# Reading a minibinder's interface with DNA polymerase III subunit chi

The surface our binder covers is made mostly of loops, with short stretches of helix alongside, and it mixes aromatic rings, acidic side chains and exposed backbone. It belongs to DNA polymerase III subunit chi from Alphaproteobacteria, part of the bacterial replication machinery. All structures and binding effects described here are computed predictions, not laboratory measurements.

Target sequence: MNEVSFYHLQSEPLARALPRLLEKVTERGFRVLVRGQTEEQLEQLDDALWSYRADSFLPHAVAGEGVDPAAQPVLLTRETEGNANGAAVLVLIEHAPAADLAAFDRCLYLFDGEDEASLTAARTRWRELKDSDIPVSYYQQTEAGWKKMA

Starting binder: MSEEERERIIVVAILEFLKTRYREYRAAGRPRSEGRELLDELEKEYKSEEQQKVFEKFYILVR

Computed backbone of the complex, before any changes:
Amino acid sequence: MNEVSFYHLQSEPLARALPRLLEKVTERGFRVLVRGQTEEQLEQLDDALWSYRADSFLPHAVAGEGVDPAAQPVLLTRETEGNANGAAVLVLIEHAPAADLAAFDRCLYLFDGEDEASLTAARTRWRELKDSDIPVSYYQQTEAGWKKMA
Amino acid sequence: MSEEERERIIVVAILEFLKTRYREYRAAGRPRSEGRELLDELEKEYKSEEQQKVFEKFYILVR
Repeated sequence: MNEVSFYHLQSEPLARALPRLLEKVTERGFRVLVRGQTEEQLEQLDDALWSYRADSFLPHAVAGEGVDPAAQPVLLTRETEGNANGAAVLVLIEHAPAADLAAFDRCLYLFDGEDEASLTAARTRWRELKDSDIPVSYYQQTEAGWKKMA
Repeated sequence: MSEEERERIIVVAILEFLKTRYREYRAAGRPRSEGRELLDELEKEYKSEEQQKVFEKFYILVR
């Protein structure tokens, strides 16, 4: 595990921020597994990845019937463990569990910086990772993009 | 209208058509080979570099 990067959302919602972040990650040739917690959350992200650009989209699938996970450069799942698409990069949405971080090269953790419960959970996760000697970095969303704070 | 603007309109139209058809095929449980066949047919008519980039993205989904 090389690093967990915290992404503090505030200026844009998840559905607008995540597609652009994933675009950069996948352009570098990395495969991505995205862990969310609810069907509604994954449906919102699915729609966003299809439509965030008028003249493009991000190739992806939501895990389920009729999907070959090994073919997917970006796979969205509610599974709490495993790596069905051979991802190097794990994305955690809010409270998605991360007991198997060691199986991935990098983790991107996105949370709503305008929500007190999300902030509390993020502080707890930060302490746990620091106590485990896992490198962490922190990005705060601005109107111009992401700014590294630590 | 510039040549670049016409190309963008065509690319957006192809993209919207394929997005709609792929999502319909997935909802109906249709085999991936039907999506591949659709892409193969469209590639016969639409050969620009930007159009081909769109097809390459969709081939990932139906491979």

At the start, the binder's helix 1 lies against target D47, W50 and the loop from D55 to F57, while helix 3 meets target W50, S56, F57, P59 and P73. Each step makes changes to the baseline, the best binder so far, and is judged against it.

## Step 1: K19->L

What happens when leucine replaces this lysine in helix 1?

Result: The variant is predicted to bind far worse. K19 rests against target W50 and hydrogen bonds to its backbone, whereas the leucine variant cannot be placed reliably. Leucine's side chain has no hydrogen bond donor, which may explain the loss.

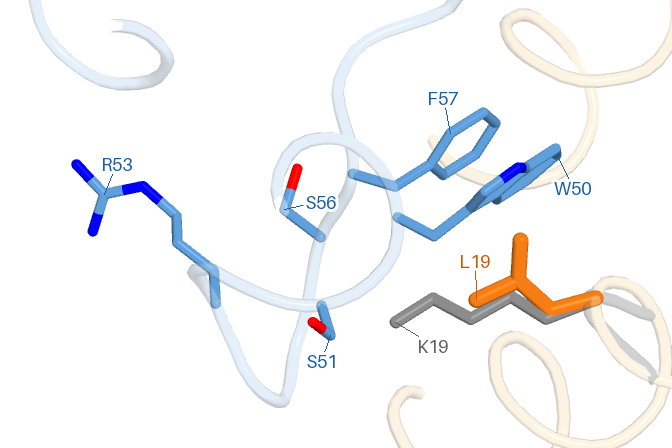
K19->L laid onto the earlier pose near target W50, R53, S56 and F57, with the old side chain gray, the new one orange and target residues blue. Dashes in these pictures mark polar contacts in a single prediction; the description keeps to bonds found in a majority of the models.

## Step 2: K57->A/I60->A

How does trimming two side chains of helix 3 to alanine play out?

Result: The calculation strongly disfavors it. Binder K57 hydrogen bonds to target S56 and the F57 backbone and lies against F57 and P59, while binder I60 covers target P59 and P73. No dependable pose remains, probably because alanine lacks the reach, though the changes cannot be judged separately.

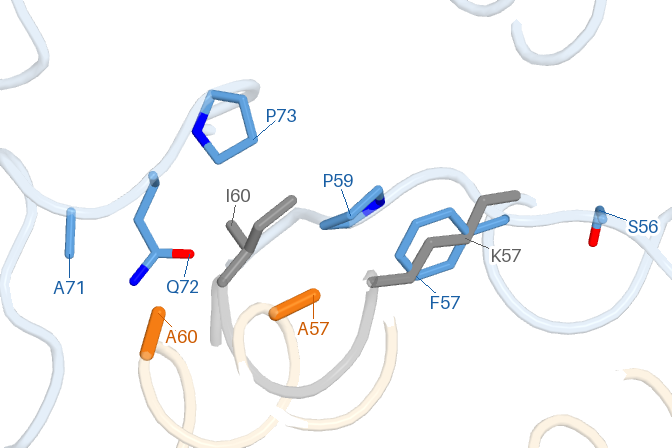
K57->A/I60->A beside target S56, F57, P59 and P73.

## Step 3: K57->M

What if K57 alone changes, to the similarly long methionine?

Result: This is predicted to impair binding, and the binder's placement is uncertain. Methionine could imitate lysine's hydrocarbon stem but not its hydrogen bonds to target S56 and F57, suggesting that the amino group matters.

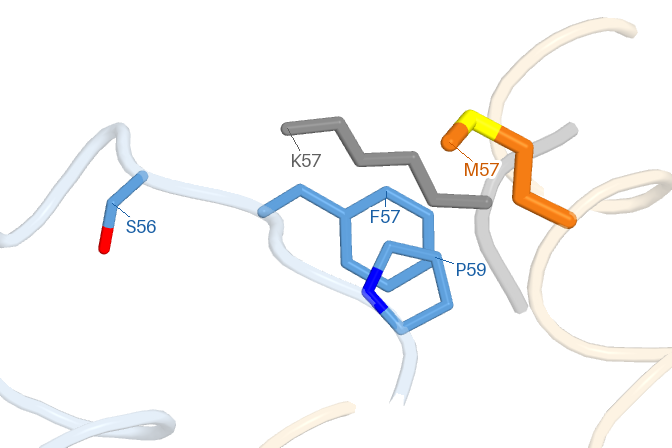
K57->M with target S56, F57 and P59.

## Step 4: L15->P/R63->E

What follows from proline in helix 1 and glutamate at the binder's tail?

Result: We expect a much weaker binder, and no trustworthy pose emerges. L15 sits on target D55, S56 and F57, while R63 only grazes target A71. Proline disrupts helices and is the likelier cause, but it is not tested alone.

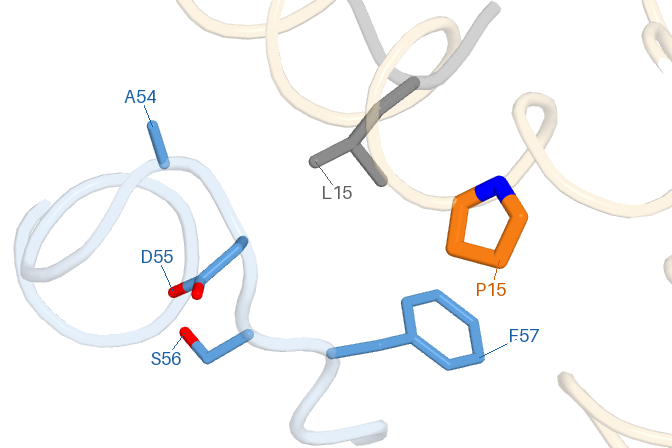
L15->P next to target A54, D55, S56 and F57.

## Step 5: R8->Y/R32->K

How does the binder fare when arginines in helices 1 and 2 become tyrosine and lysine?

Result: It is predicted to bind better, and both changes enter the baseline. R8 has no lasting contact, but Y8 lies against target D55. K32 brushes target D68, as R32 does, and also A71. Elsewhere, binder V12 reaches target A54, and binder R26 hydrogen bonds to the target's G66 backbone. The tyrosine's added packing plausibly helps, though neither change is isolated.

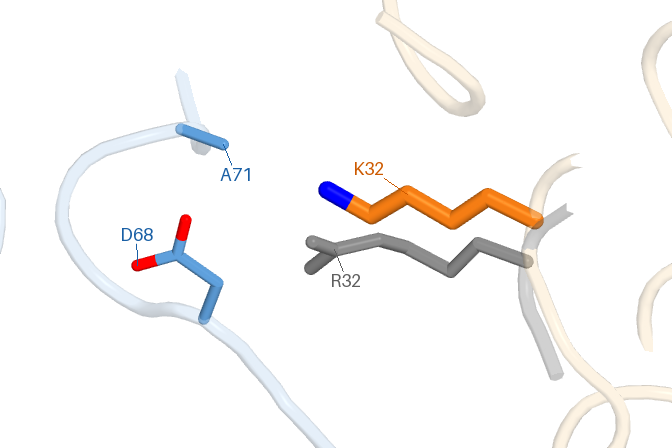
R32->K near target D68 and A71.

## Step 6: L15->Y/R23->K/K57->M

What about tyrosine and lysine in helix 1, together with methionine in helix 3?

Result: Predicted binding is far worse, with no reliable pose. In the baseline, L15 covers the target's D55 loop, and R23 forms salt bridges with target D46 and D47 while leaning on W50. K57->M is already unfavorable alone; a bulky tyrosine or a shorter lysine may add to the cost.

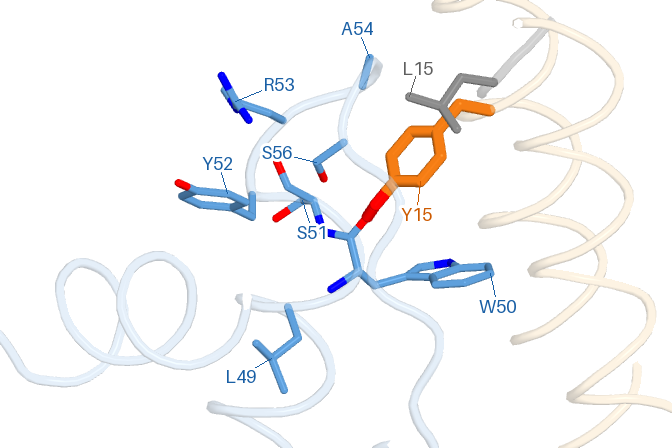
L15->Y among target W50, Y52, R53, A54 and S56.

## Step 7: F58->I

Does it matter whether this hydrophobic residue in helix 3 is aromatic or branched?

Result: The isoleucine variant is expected to be a weaker binder. F58 touches target W50 and F57, but I58 reaches only F57, and binder R26 loses its bond to target G66. The larger, flat ring probably fills this space better.

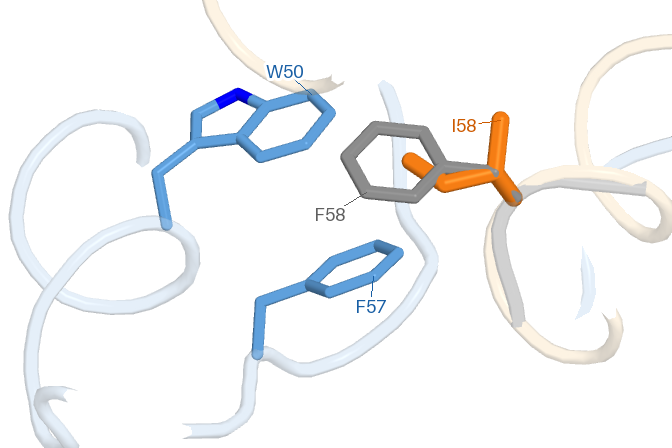
F58->I facing target W50 and F57.

## Step 8: V11->A/S48->D

What do a smaller residue in helix 1 and an acid in a binder loop do?

Result: Together they are predicted to impair binding severely. V11 contacts target D55 in the baseline, S48 has no consistent partner, and the variant has no clear placement. Lost packing or added negative charge near an acidic surface could be responsible; the contacts do not settle it.

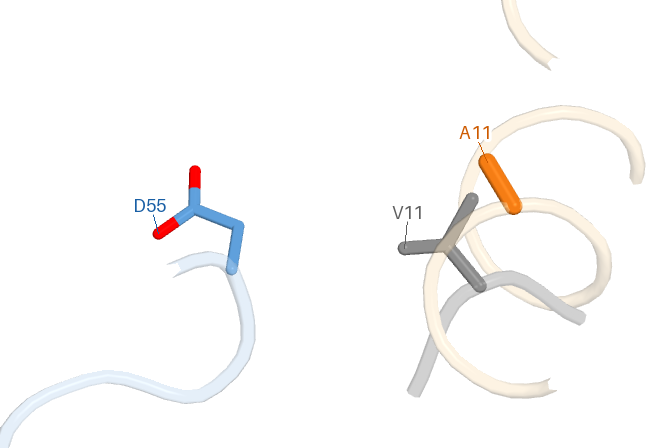
V11->A alongside target D55.

## Step 9: L61->V

Where does shortening this leucine in helix 3 lead?

Result: Predicted binding is about the same, so the baseline keeps leucine. V61 retains target W50 and P59 but gives up F57. Binder K19 gains bonds to the target backbone at R53 and S56, and binder R26 leaves target G66 to take over R23's salt bridge with target D46. These gains and losses may cancel.

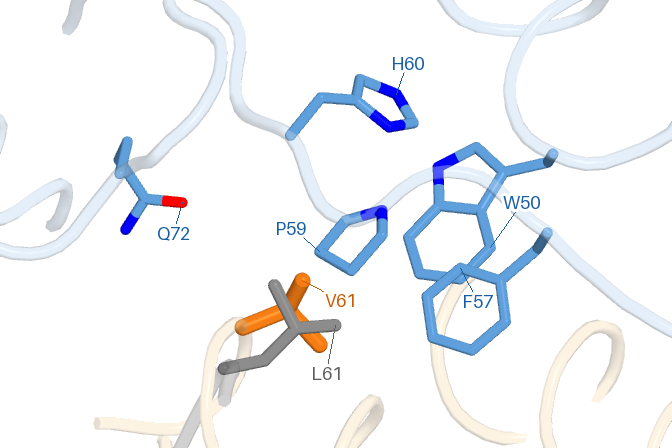
L61->V with target W50, F57, P59 and H60.

## Step 10: R26->L

How does exchanging a charge for a hydrophobic side chain in helix 1 turn out?

Result: The calculation favors it, and L26 joins the baseline. The hydrogen bond to target G66 gives way to packing against target W50. Binder K19 adds contact with target F57 and bonds to the R53 and S56 backbone, while binder L15 leaves target F57, and binder F58 and L61 leave W50. The benefit may come from leucine covering the tryptophan, or from a better-seated K19.

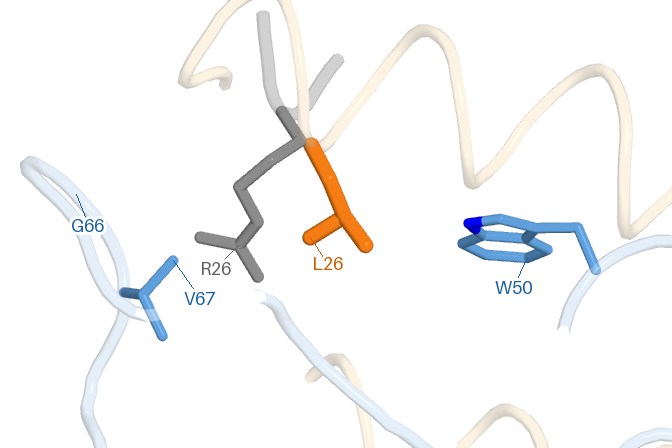
R26->L near target W50, G66 and V67.

## Step 11: Y22->F

What is the effect of removing this tyrosine's hydroxyl in helix 1?

Result: The change is predicted to improve binding and is carried forward. Y22 only skims target W50, whereas F22 settles against it, although binder K57 loses its bond to the target's F57 backbone. A less polar ring may sit more comfortably beside tryptophan.

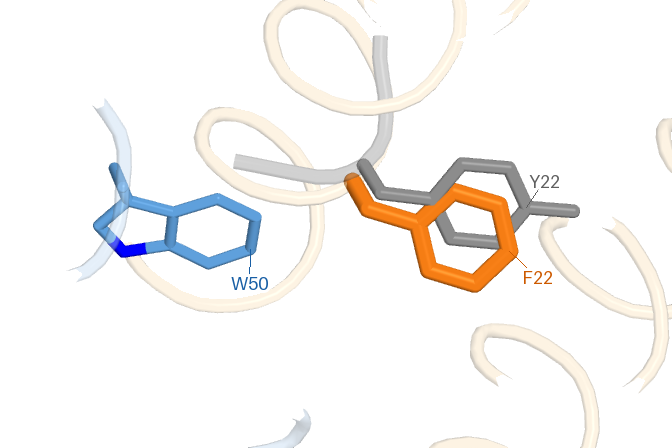
Y22->F beside target W50.

## Step 12: K19->V/F58->I/L61->S

What if three side chains across helices 1 and 3 shrink at once?

Result: This design is expected to be a far weaker binder. V19 still touches target W50 but loses F57 and all of lysine's backbone bonds. I58 meets target W50 and F57, and S61 trades target P59 for a bond to the H60 backbone. The binder shifts, drawing its R23 off W50 and gaining contacts with target D68, A71 and Q72, which apparently do not compensate.

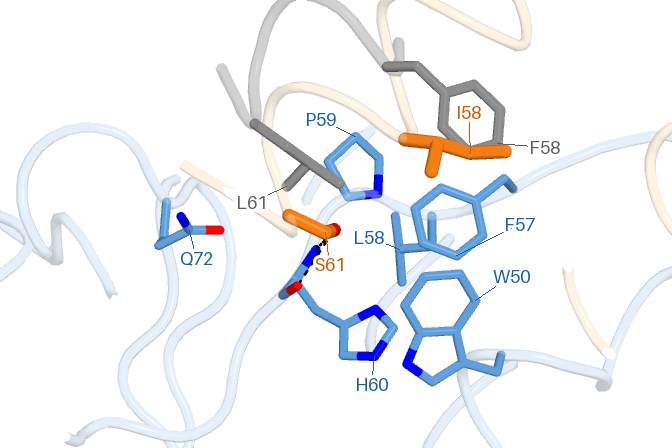
L61->S/F58->I around target W50, F57, P59 and H60.

## Step 13: V12->K/K57->R/F58->Y

And what if three side chains in those helices grow?

Result: The combination is heavily disfavored by the calculation and yields no credible pose. In the baseline, V12 lies on target A54 and D55, K57 bonds to target S56, and F58 rests on target F57. Crowding is a possible cause, but no single change can be blamed.

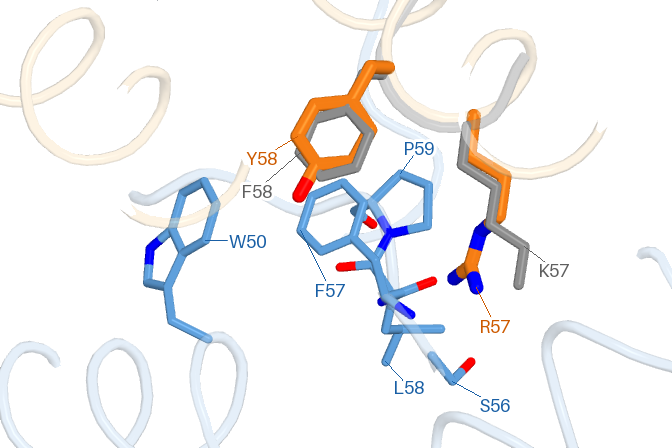
K57->R/F58->Y laid onto the earlier pose, with target W50, S56, F57 and P59.

## Step 14: L15->M/K19->L/L26->V

How does helix 1 do with methionine, leucine and valine at these positions?

Result: The variant is predicted to bind much worse. M15 keeps target D55 and S56 and adds F57, while V26 loses touch with target W50. L19 still lies against target W50 and F57 but makes no bonds to the backbone. Together with step 1, this suggests that packing cannot replace lysine's polar tip.

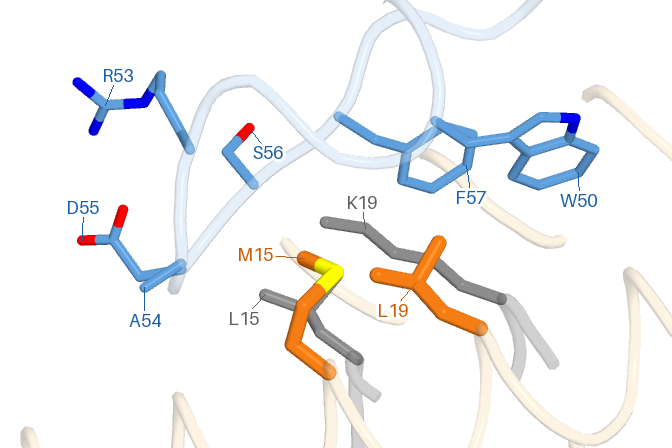
K19->L/L15->M by target W50, R53, D55, S56 and F57.

## Step 15: L15->S/K19->R

What happens if position 19 stays positive while position 15 becomes small and polar?

Result: Binding is predicted to be far worse. S15 touches target D55 and bonds to its backbone but loses S56. R19 bonds to the target backbone at W50, S56 and A54, the last replacing R53, and binder V11 gains contact with D55. These contacts do not readily explain so large a drop, though losing leucine's hydrophobic bulk may contribute.

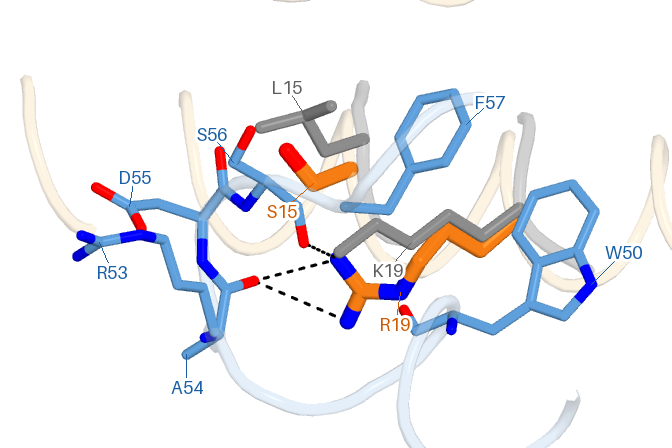
K19->R/L15->S with target W50, R53, A54, D55 and S56.

## Step 16: L26->R/G29->K/L61->F

What comes of restoring R26, placing lysine in the following loop and adding a ring to helix 3?

Result: We expect a stronger binder, and all three changes are kept. R26 gives up leucine's contact with target W50 to lie on target A61 and bond to the H60 backbone. K29 forms a salt bridge with target E65, where glycine has no regular contact. F61 covers target W50 and F57 instead of F57 and P59, and binder I60 loses target P73. Perhaps F61 takes over covering W50, which would reconcile this with step 10, but the credit cannot be divided.

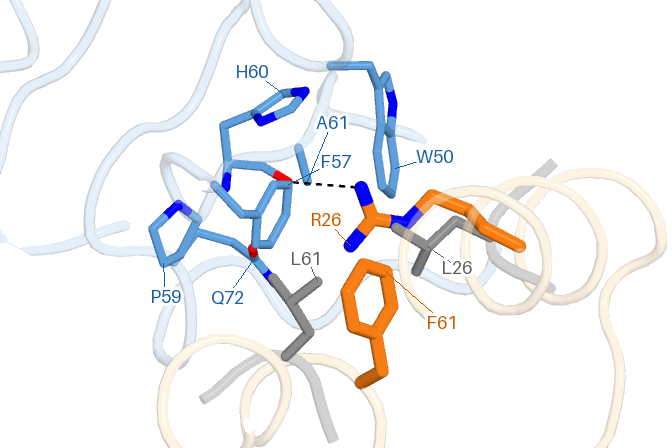
L61->F/L26->R against target W50, F57, H60 and A61.

## What this target wants

The design from step 16 is the best overall and is predicted to bind far better than the start, with a confidently modelled interface. It carries R8->Y/Y22->F/G29->K/R32->K/L61->F.

Final binder: MSEEEREYIIVVAILEFLKTRFREYRAAKRPKSEGRELLDELEKEYKSEEQQKVFEKFYIFVR

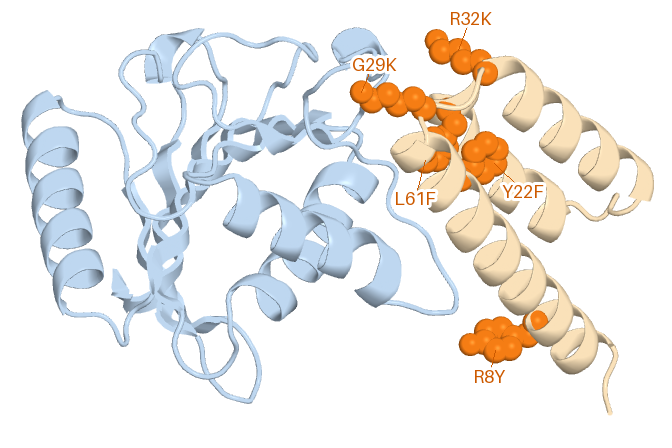
The whole final complex, with the target pale blue, the binder pale orange and side chains that differ from the start as orange spheres.

The predictions favor hydrophobic cover for target W50 and F57, supplied here by binder F58 and F61, with I60 on target P59. Phenylalanine is also preferred to tyrosine at binder position 22, although it is not among the final design's main contacts. Binder Y8, V12 and L15 gather around target D55, and Y8 hydrogen bonds to it.

They also favor lysine at binder positions 19 and 57, where it combines packing with hydrogen bonding: K19 to the target backbone at W50, R53 and S56, and K57 to target S56. Positive side chains appear to suit the acidic edge, with binder R23 paired to target D47 and binder K29 to target E65. Position 26 takes leucine or arginine, seemingly depending on its neighbors.

The calculations argue most directly against nonpolar replacements for K19 or K57 and against isoleucine at position 58. Every variant that alters L15 is also strongly disfavored, though always alongside other changes, so leucine remains the safest choice there.